Scientist: The target is the 50S ribosomal protein L35Ae from a Thermoproteota archaeon: MEGRIVNFRLGGKRQYSNQVLILIEEAIKDPNIPLGKKVIVKDKYNNIYTGKIIKRHGKGKTYIAIFKPNIPPIALGNKVEILVDDIS

The starting nanobody, numbered sequentially, is: QVQLVESGGGLVQPGGSLRLSCAASRSLSEFIEVGWYRQAPGKERESVASHVVRFEDGYADSVKGRFTISRDNAKNTVYLQMNSLKPEDTAVYYCTTFNLKTEERSWGQGTQVTVSS

Backbone model:
Amino acid sequence: MEGRIVNFRLGGKRQYSNQVLILIEEAIKDPNIPLGKKVIVKDKYNNIYTGKIIKRHGKGKTYIAIFKPNIPPIALGNKVEILVDDIS
Amino acid sequence: QVQLVESGGGLVQPGGSLRLSCAASRSLSEFIEVGWYRQAPGKERESVASHVVRFEDGYADSVKGRFTISRDNAKNTVYLQMNSLKPEDTAVYYCTTFNLKTEERSWGQGTQVTVSS
């Protein structure tokens, strides 16, 4: 399942957020399918960032994910792979 | 623990080719990422090639079109085909894996590649 980073959540601090908004770019039958799923982002230097979808944002296809390590702001607009099928 | 053993390094002339191998002690299906880094003397370790499940393979700009990452899952082996080698490719090459479930990155001990006339 594919999405992209559309924004960052800042909890009133001036730092890179470990929480990001992800827009899912394909049709979803059940809006609960992405919840709890692991996510992967790859930057232009081939670094990987792994995270998890924790919450749906509103009633659309936007979700909140947390990442470890924190994903930098330059990753805005990057592809996100949501692992809805278990990958060992 | 996963063990990674690289082989295939050596001395080669400019324009030559080498194929690096990385034998893993566990199934490659356990890793979301397999890849190759390199480190030249006095420089920082850099990604050379990366295979991440459900992503296109990624390459450093300096090796794009010359290097190809591949895998043989039956042999638990990752390869780096290096063609059109240049002196600036001289480095120690490291195999790496990342296990998403354990969140562990593993490294091999490295293999020396020297490109010199």

Colleague: All structures and binding changes here are computed predictions, not measurements.

Scientist: The first mutant has R54K and F98Y. In the binder's CDR2, R54 forms a salt bridge with target E81, touches I87 and makes a backbone hydrogen bond to K79. In CDR3, F98 rests on target I48. Is predicted binding weaker than at the start, or stronger?

Colleague: Stronger, most likely, so this becomes the incumbent. K54 loses the salt bridge and I87 but keeps the rest, and Y98 stays on I48. Binder Y37 gains a hydrogen bond to target N47, and binder E103 a salt bridge to target K38. Those gains may outweigh the loss, though neither replacement can be credited alone.

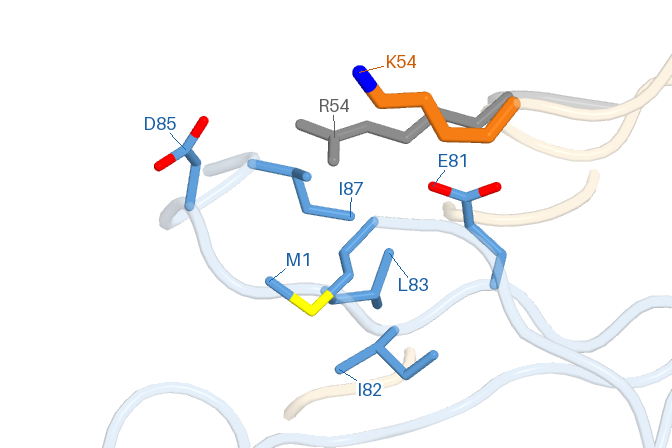
R54K near target E81 and I87, with the old side chain gray, the new one orange and target residues blue. Each close-up shows one of several predicted models, with close polar atoms joined by dashes; the discussion ignores those that don't recur across predictions.

Scientist: Next come V52M, Y98W and L100Y. V52 touches target K42 and I48, Y98 touches I48, and L100 touches K38 and T50. How should this rank against the incumbent?

Colleague: Below it in predicted binding. M52 trades I48 for I40, W98 adds T50, and Y100 moves toward L83 and I87. Despite new hydrogen bonds, binder Y37 loses target N47 and binder F55 loses target I40. The larger side chains may displace their neighbors.

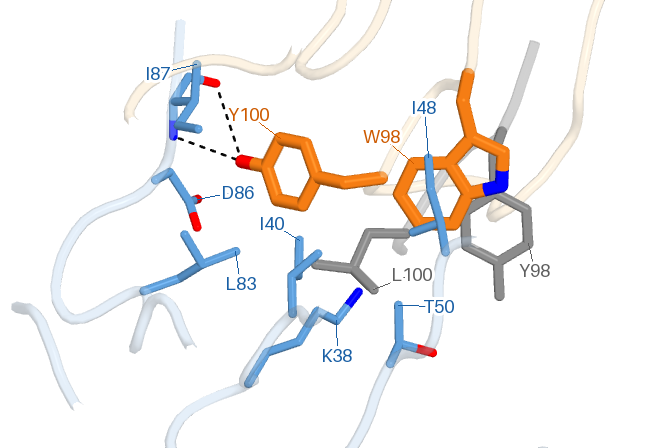
L100Y and Y98W near target K38, I48, T50 and L83.

Scientist: In CDR1, I32 lies against target I40, I48 and I87, and E33 against I48. True or false: I32W and E33F, together with L100Y, strengthen predicted binding.

Colleague: False; it gets far weaker, and no reliable complex emerges. Three aromatic rings may be too bulky here, even against hydrophobic partners.

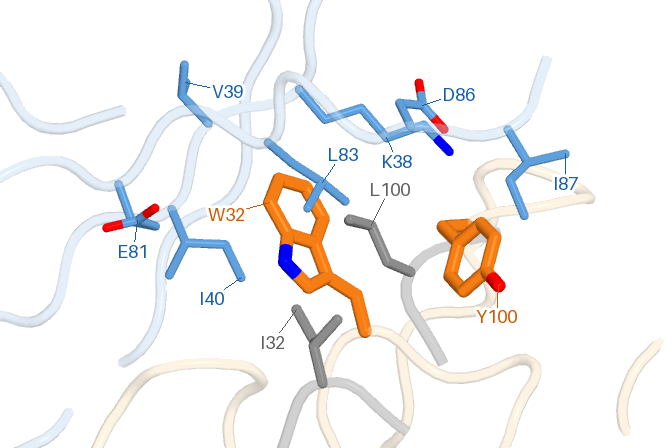
I32W and L100Y near target K38, I40 and I87.

Scientist: Consider E56D, D57Q and E103D. E56's backbone hydrogen-bonds to target K42, D57 grazes K42, and E103 pairs with K38. Does the mutant retain, exceed or fall short of the incumbent's binding?

Colleague: It is predicted to fall far short, with no dependable placement. Aspartate keeps the charge but is a carbon shorter, so D103 might not reach K38. The CDR2 replacements could equally be responsible.

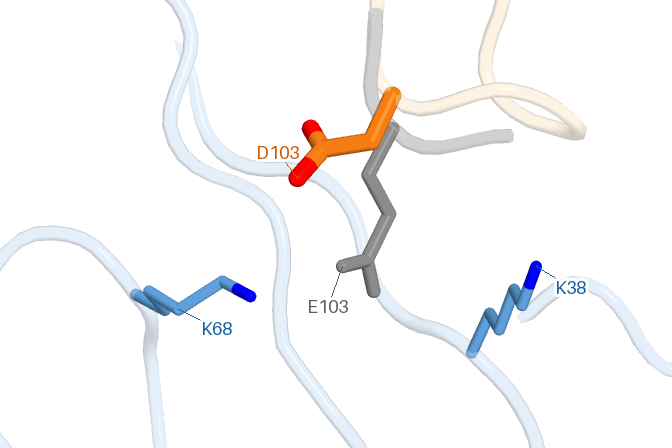
E103D near target K38 and K68.

Scientist: Now I32V, Y59N and L100I. I32 touches three target isoleucines, Y59's backbone bonds to target N46, and L100 meets K38 and T50. Weaker or stronger?

Colleague: Stronger, by prediction, and all three carry forward. V32 keeps I40, N59 keeps the backbone bond, and I100 adds I40 and L83. Binder Y98 also reaches target T50. Compact, branched side chains may fit this hydrophobic patch better.

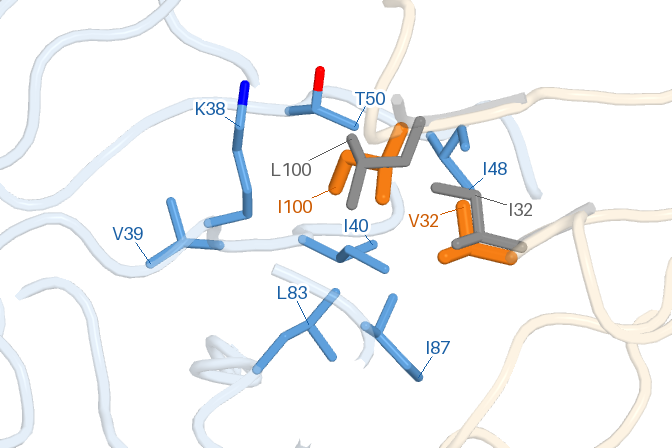
L100I and I32V near target K38, I40, T50 and L83.

Scientist: Where would E33Y with I100L rank? E33 rests on target I48, and I100 on K38, I40, T50 and L83.

Colleague: Far below the incumbent in the prediction, which cannot settle on a complex. Leucine was workable at 100 earlier, so I suspect the ring at 33, although it isn't tested alone.

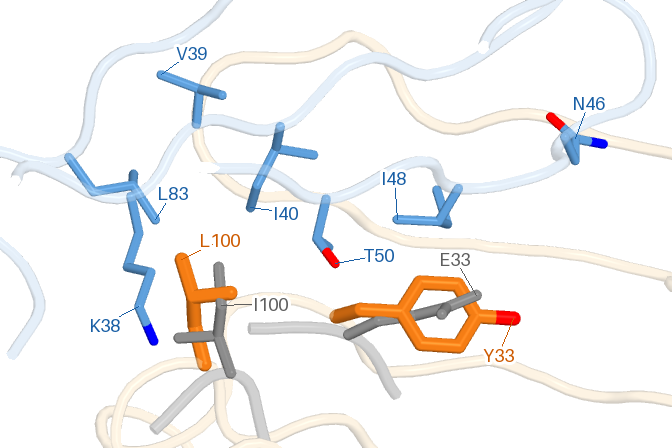
I100L and E33Y near target K38, N46, I48 and L83.

Scientist: Binder F55 spans target I40, K42, K79 and E81, while R105 only brushes I48. True or false: F55V with R105T improves predicted binding.

Colleague: False; it drops sharply, and the binder's position becomes uncertain. A phenyl ring can cover both an isoleucine and the carbon stems of charged residues, and valine is probably too small for that.

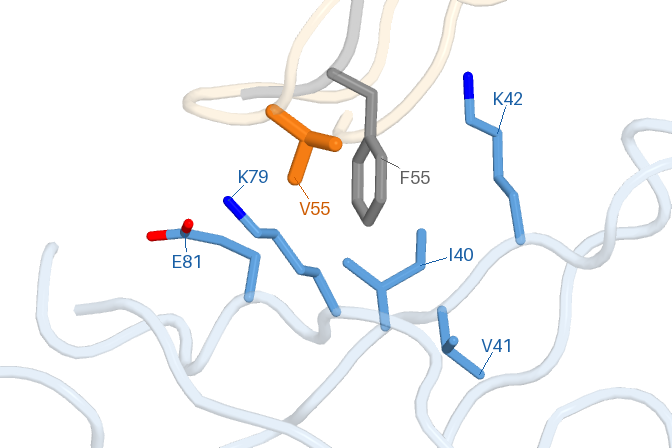
F55V near target I40, K42, K79 and E81.

Scientist: Take V53G and F55R. V53 lightly touches target I40 and L83, and F55 covers those same four residues. Is the incumbent's binding retained, exceeded or missed?

Colleague: Missed by a wide margin, as modelled. The binder shifts, R55 lands on target E2, and G53 just grazes E81. New contacts form, but binder K54 loses its backbone bond to target K79, and Y37 its bond to N47. A positive charge may sit poorly between two lysines, and glycine may loosen the loop.

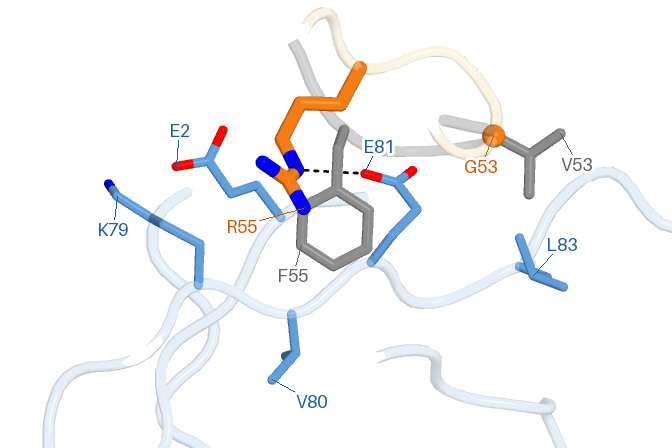
F55R and V53G near target E2, K79 and E81, with the old binder laid onto the new pose.

Scientist: What about F55L and Y98S? F55 has its four partners, and Y98 lies on target I48 and T50, hydrogen-bonding to the latter. Weaker or stronger?

Colleague: Much weaker, most likely, with no trustworthy arrangement. Leucine keeps the hydrophobicity and serine the hydroxyl, but both give up a flat ring, which may be what these sites need.

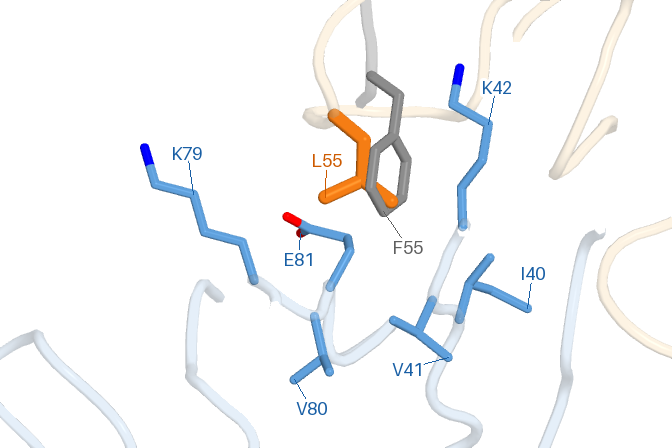
F55L near target I40, K42, K79 and E81.

Scientist: Then V52I and G58A. V52 contacts target I40, K42 and I48, while G58 skims K42 and N46. How does this rank?

Colleague: About level in predicted binding, so the incumbent stays. A58 settles against N46, but I52 loses I40. Binder E56 also loses its bond to target K42, and I100 its contact with L83. Small additions seem tolerated without a net gain.

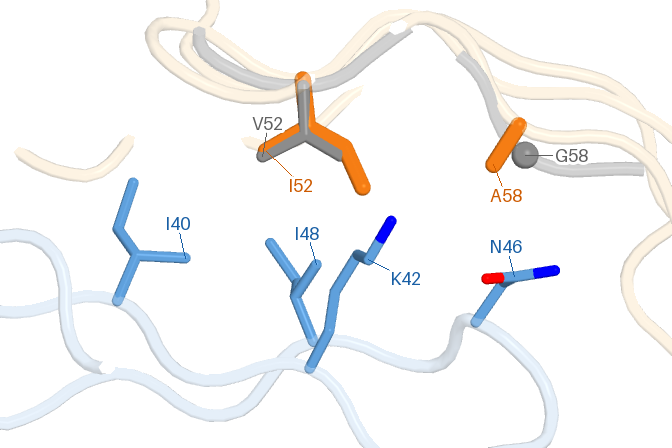
V52I and G58A near target I40, K42, N46 and I48.

Scientist: N59 has its backbone bond to target N46, and R105 is at the fringe of I48. True or false: N59L with R105P strengthens modelled binding.

Colleague: False; it weakens greatly. L59 hardly meets N46, and P105 has no lasting contact. Binder Y37 loses target N47, and Y98 no longer rests on T50. Proline may distort CDR3, or leucine may suit the polar edge poorly.

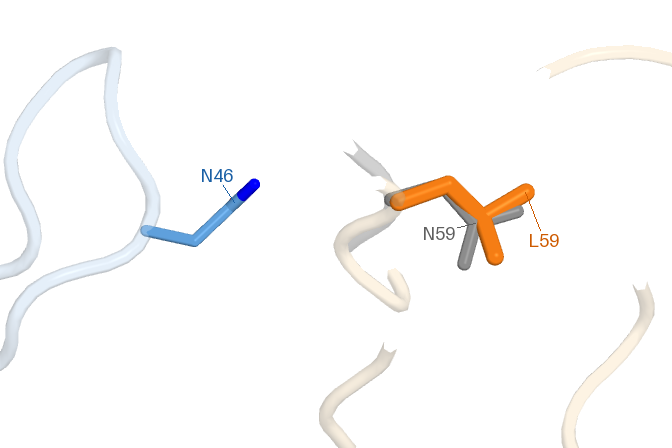
N59L near target N46.

Scientist: In CDR3, N99 has no stable partner and K101 touches target I87. Does N99R with K101R match, exceed or fall short of the incumbent?

Colleague: It exceeds it in predicted binding and becomes the incumbent. R101 touches target S88, R99 still has no stable partner, and binder I100 loses target I40. These contacts don't explain the gain.

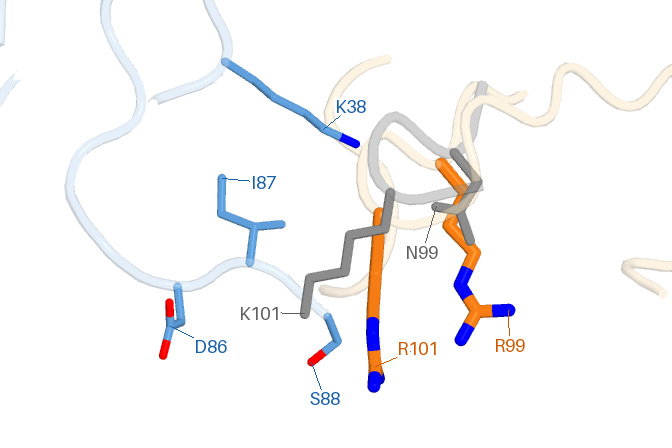
K101R and N99R near target K38, D86, I87 and S88.

Scientist: Next are G58Y and Y98R. G58 skims target K42 and N46, and Y98 engages I48 and T50. Weaker or stronger?

Colleague: Far weaker is the expectation, with no convincing complex. Tyrosine may crowd a spot where alanine fits, and arginine may be a poor substitute for a ring against I48.

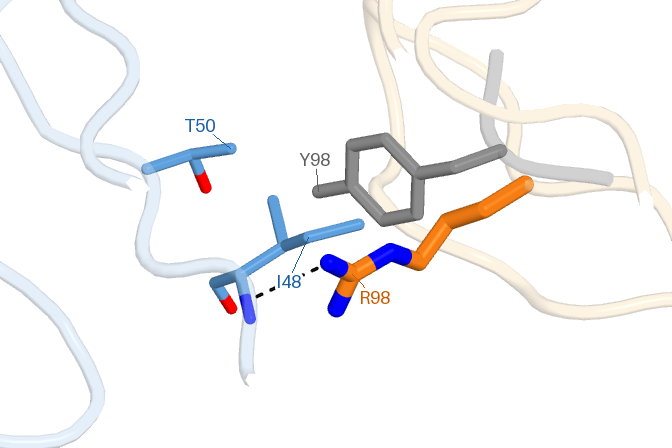
Y98R near target I48 and T50.

Scientist: How would K54A, F55E and R101Y rank? K54 contacts target K79 and E81, F55 covers I40, K42, K79 and E81, and R101 touches S88.

Colleague: Far below the incumbent; the prediction finds no clear docking. Glutamate might attract the lysines, but it puts charge beside I40 and E81. Every mutant lacking F55 has fared badly, though always with other replacements.

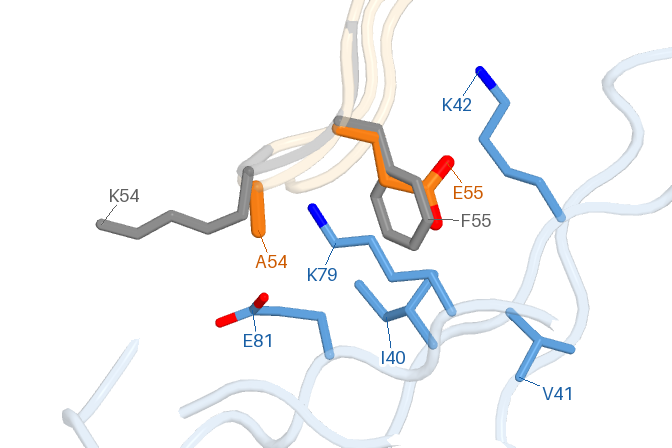
F55E and K54A near target I40, K42, K79 and E81, with the mutant laid onto the earlier design's pose.

Scientist: V32 now touches target I40 and I87. I100 touches K38, T50, L83 and I87, with a backbone bond to K38. True or false: V32E with I100T improves predicted binding.

Colleague: False; it is much weaker. Both new residues still reach I40 and L83, but polar groups there probably pay a price for shedding water. Binder Y37 and N59 lose their bonds to target N47 and N46, although G58 gains one to N46.

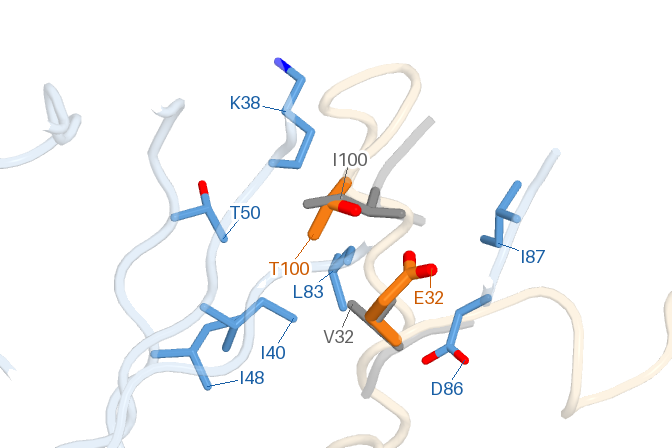
I100T and V32E near target K38, I40, L83 and I87.

Scientist: Consider E33Q, N59Y and I100L. E33 touches target I48, N59 bonds to N46, and I100 stretches from K38 to I87. Does binding hold, rise or fall short?

Colleague: It is predicted to fall short. Q33 keeps I48 and bonds to N46's backbone, but Y59 barely reaches N46 and L100 touches only K38 and T50. Binder Y98 loses target T50, and Y37 loses N47. Undoing two earlier replacements may cost more than Q33 adds.

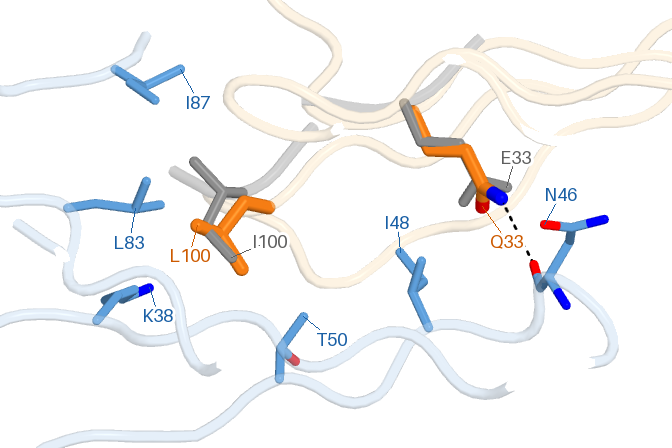
I100L and E33Q near target K38, N46, I48 and T50.

Scientist: And E33D with E103A? E33 rests on target I48, and E103 forms the salt bridge to K38. Weaker or stronger?

Colleague: Weaker, most likely. D33 keeps I48, but A103 has no lasting contact. Despite gains elsewhere, binder Y37 and N59 lose their hydrogen bonds. The missing charge pair plausibly contributes.

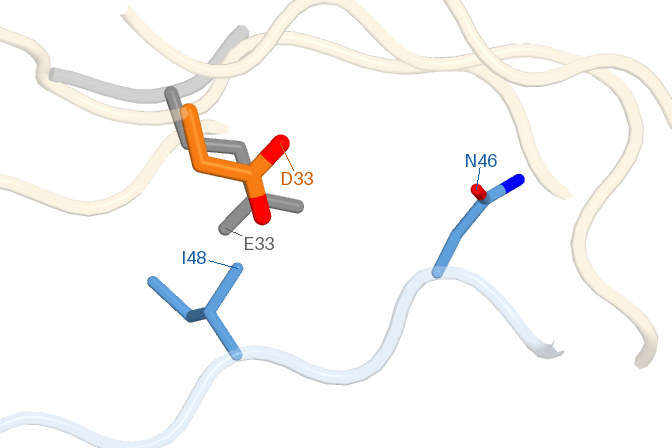
E33D near target N46 and I48.

Scientist: Take I100W, R101H and R105L. I100 sits among target K38, T50, L83 and I87, R101 touches S88, and R105 brushes I48. Where does this rank?

Colleague: Far below in predicted binding, with no credible placement. Tryptophan may be too large at 100, consistent with the tyrosine mutants, but the other replacements cloud that reading.

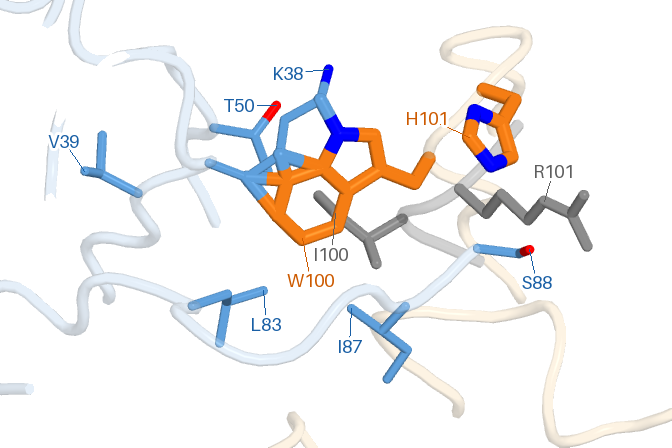
I100W and R101H near target K38, T50, L83 and S88.

Scientist: Which design is best overall?

Colleague: The one carrying I32V, R54K, Y59N, F98Y, N99R, L100I and K101R: QVQLVESGGGLVQPGGSLRLSCAASRSLSEFVEVGWYRQAPGKERESVASHVVKFEDGNADSVKGRFTISRDNAKNTVYLQMNSLKPEDTAVYYCTTYRIRTEERSWGQGTQVTVSS

It is predicted to bind far better than the start, with moderate confidence in the interface.

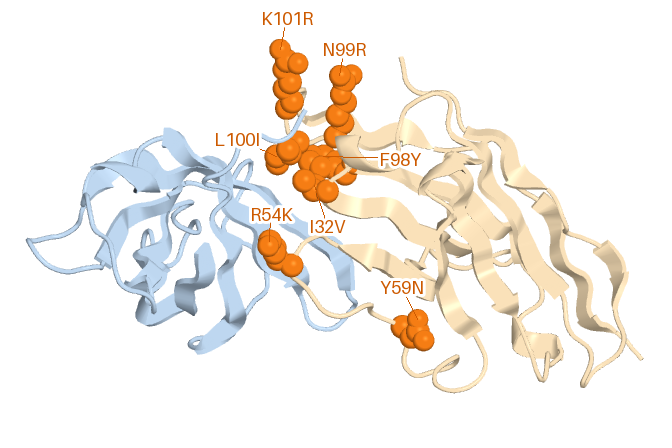
The final complex, with the target pale blue, the binder pale orange and side chains that differ from the start as orange spheres.

Scientist: What does this target want from a binder?

Colleague: The predictions favor close packing across its strands. Keep phenylalanine at binder position 55, over target I40, K42, K79 and E81, and tyrosine at 98, over I48 and T50. Use compact hydrophobic residues at binder 32, 52 and 100, facing the target's isoleucines and L83.

Around these, they favor binder E103 paired with target K38, Y37 bonded to N47, and backbone bonds from binder 54, 56, 59 and 100 to target K79, K42, N46 and K38. Arginines at 99 and 101 help as a pair, for unclear reasons.

Avoid large rings at binder 32, 33, 58 and 100, polar groups at 32 and 100, and losing the rings at 55 and 98. Since replacements always came in groups, each single-position preference remains an inference.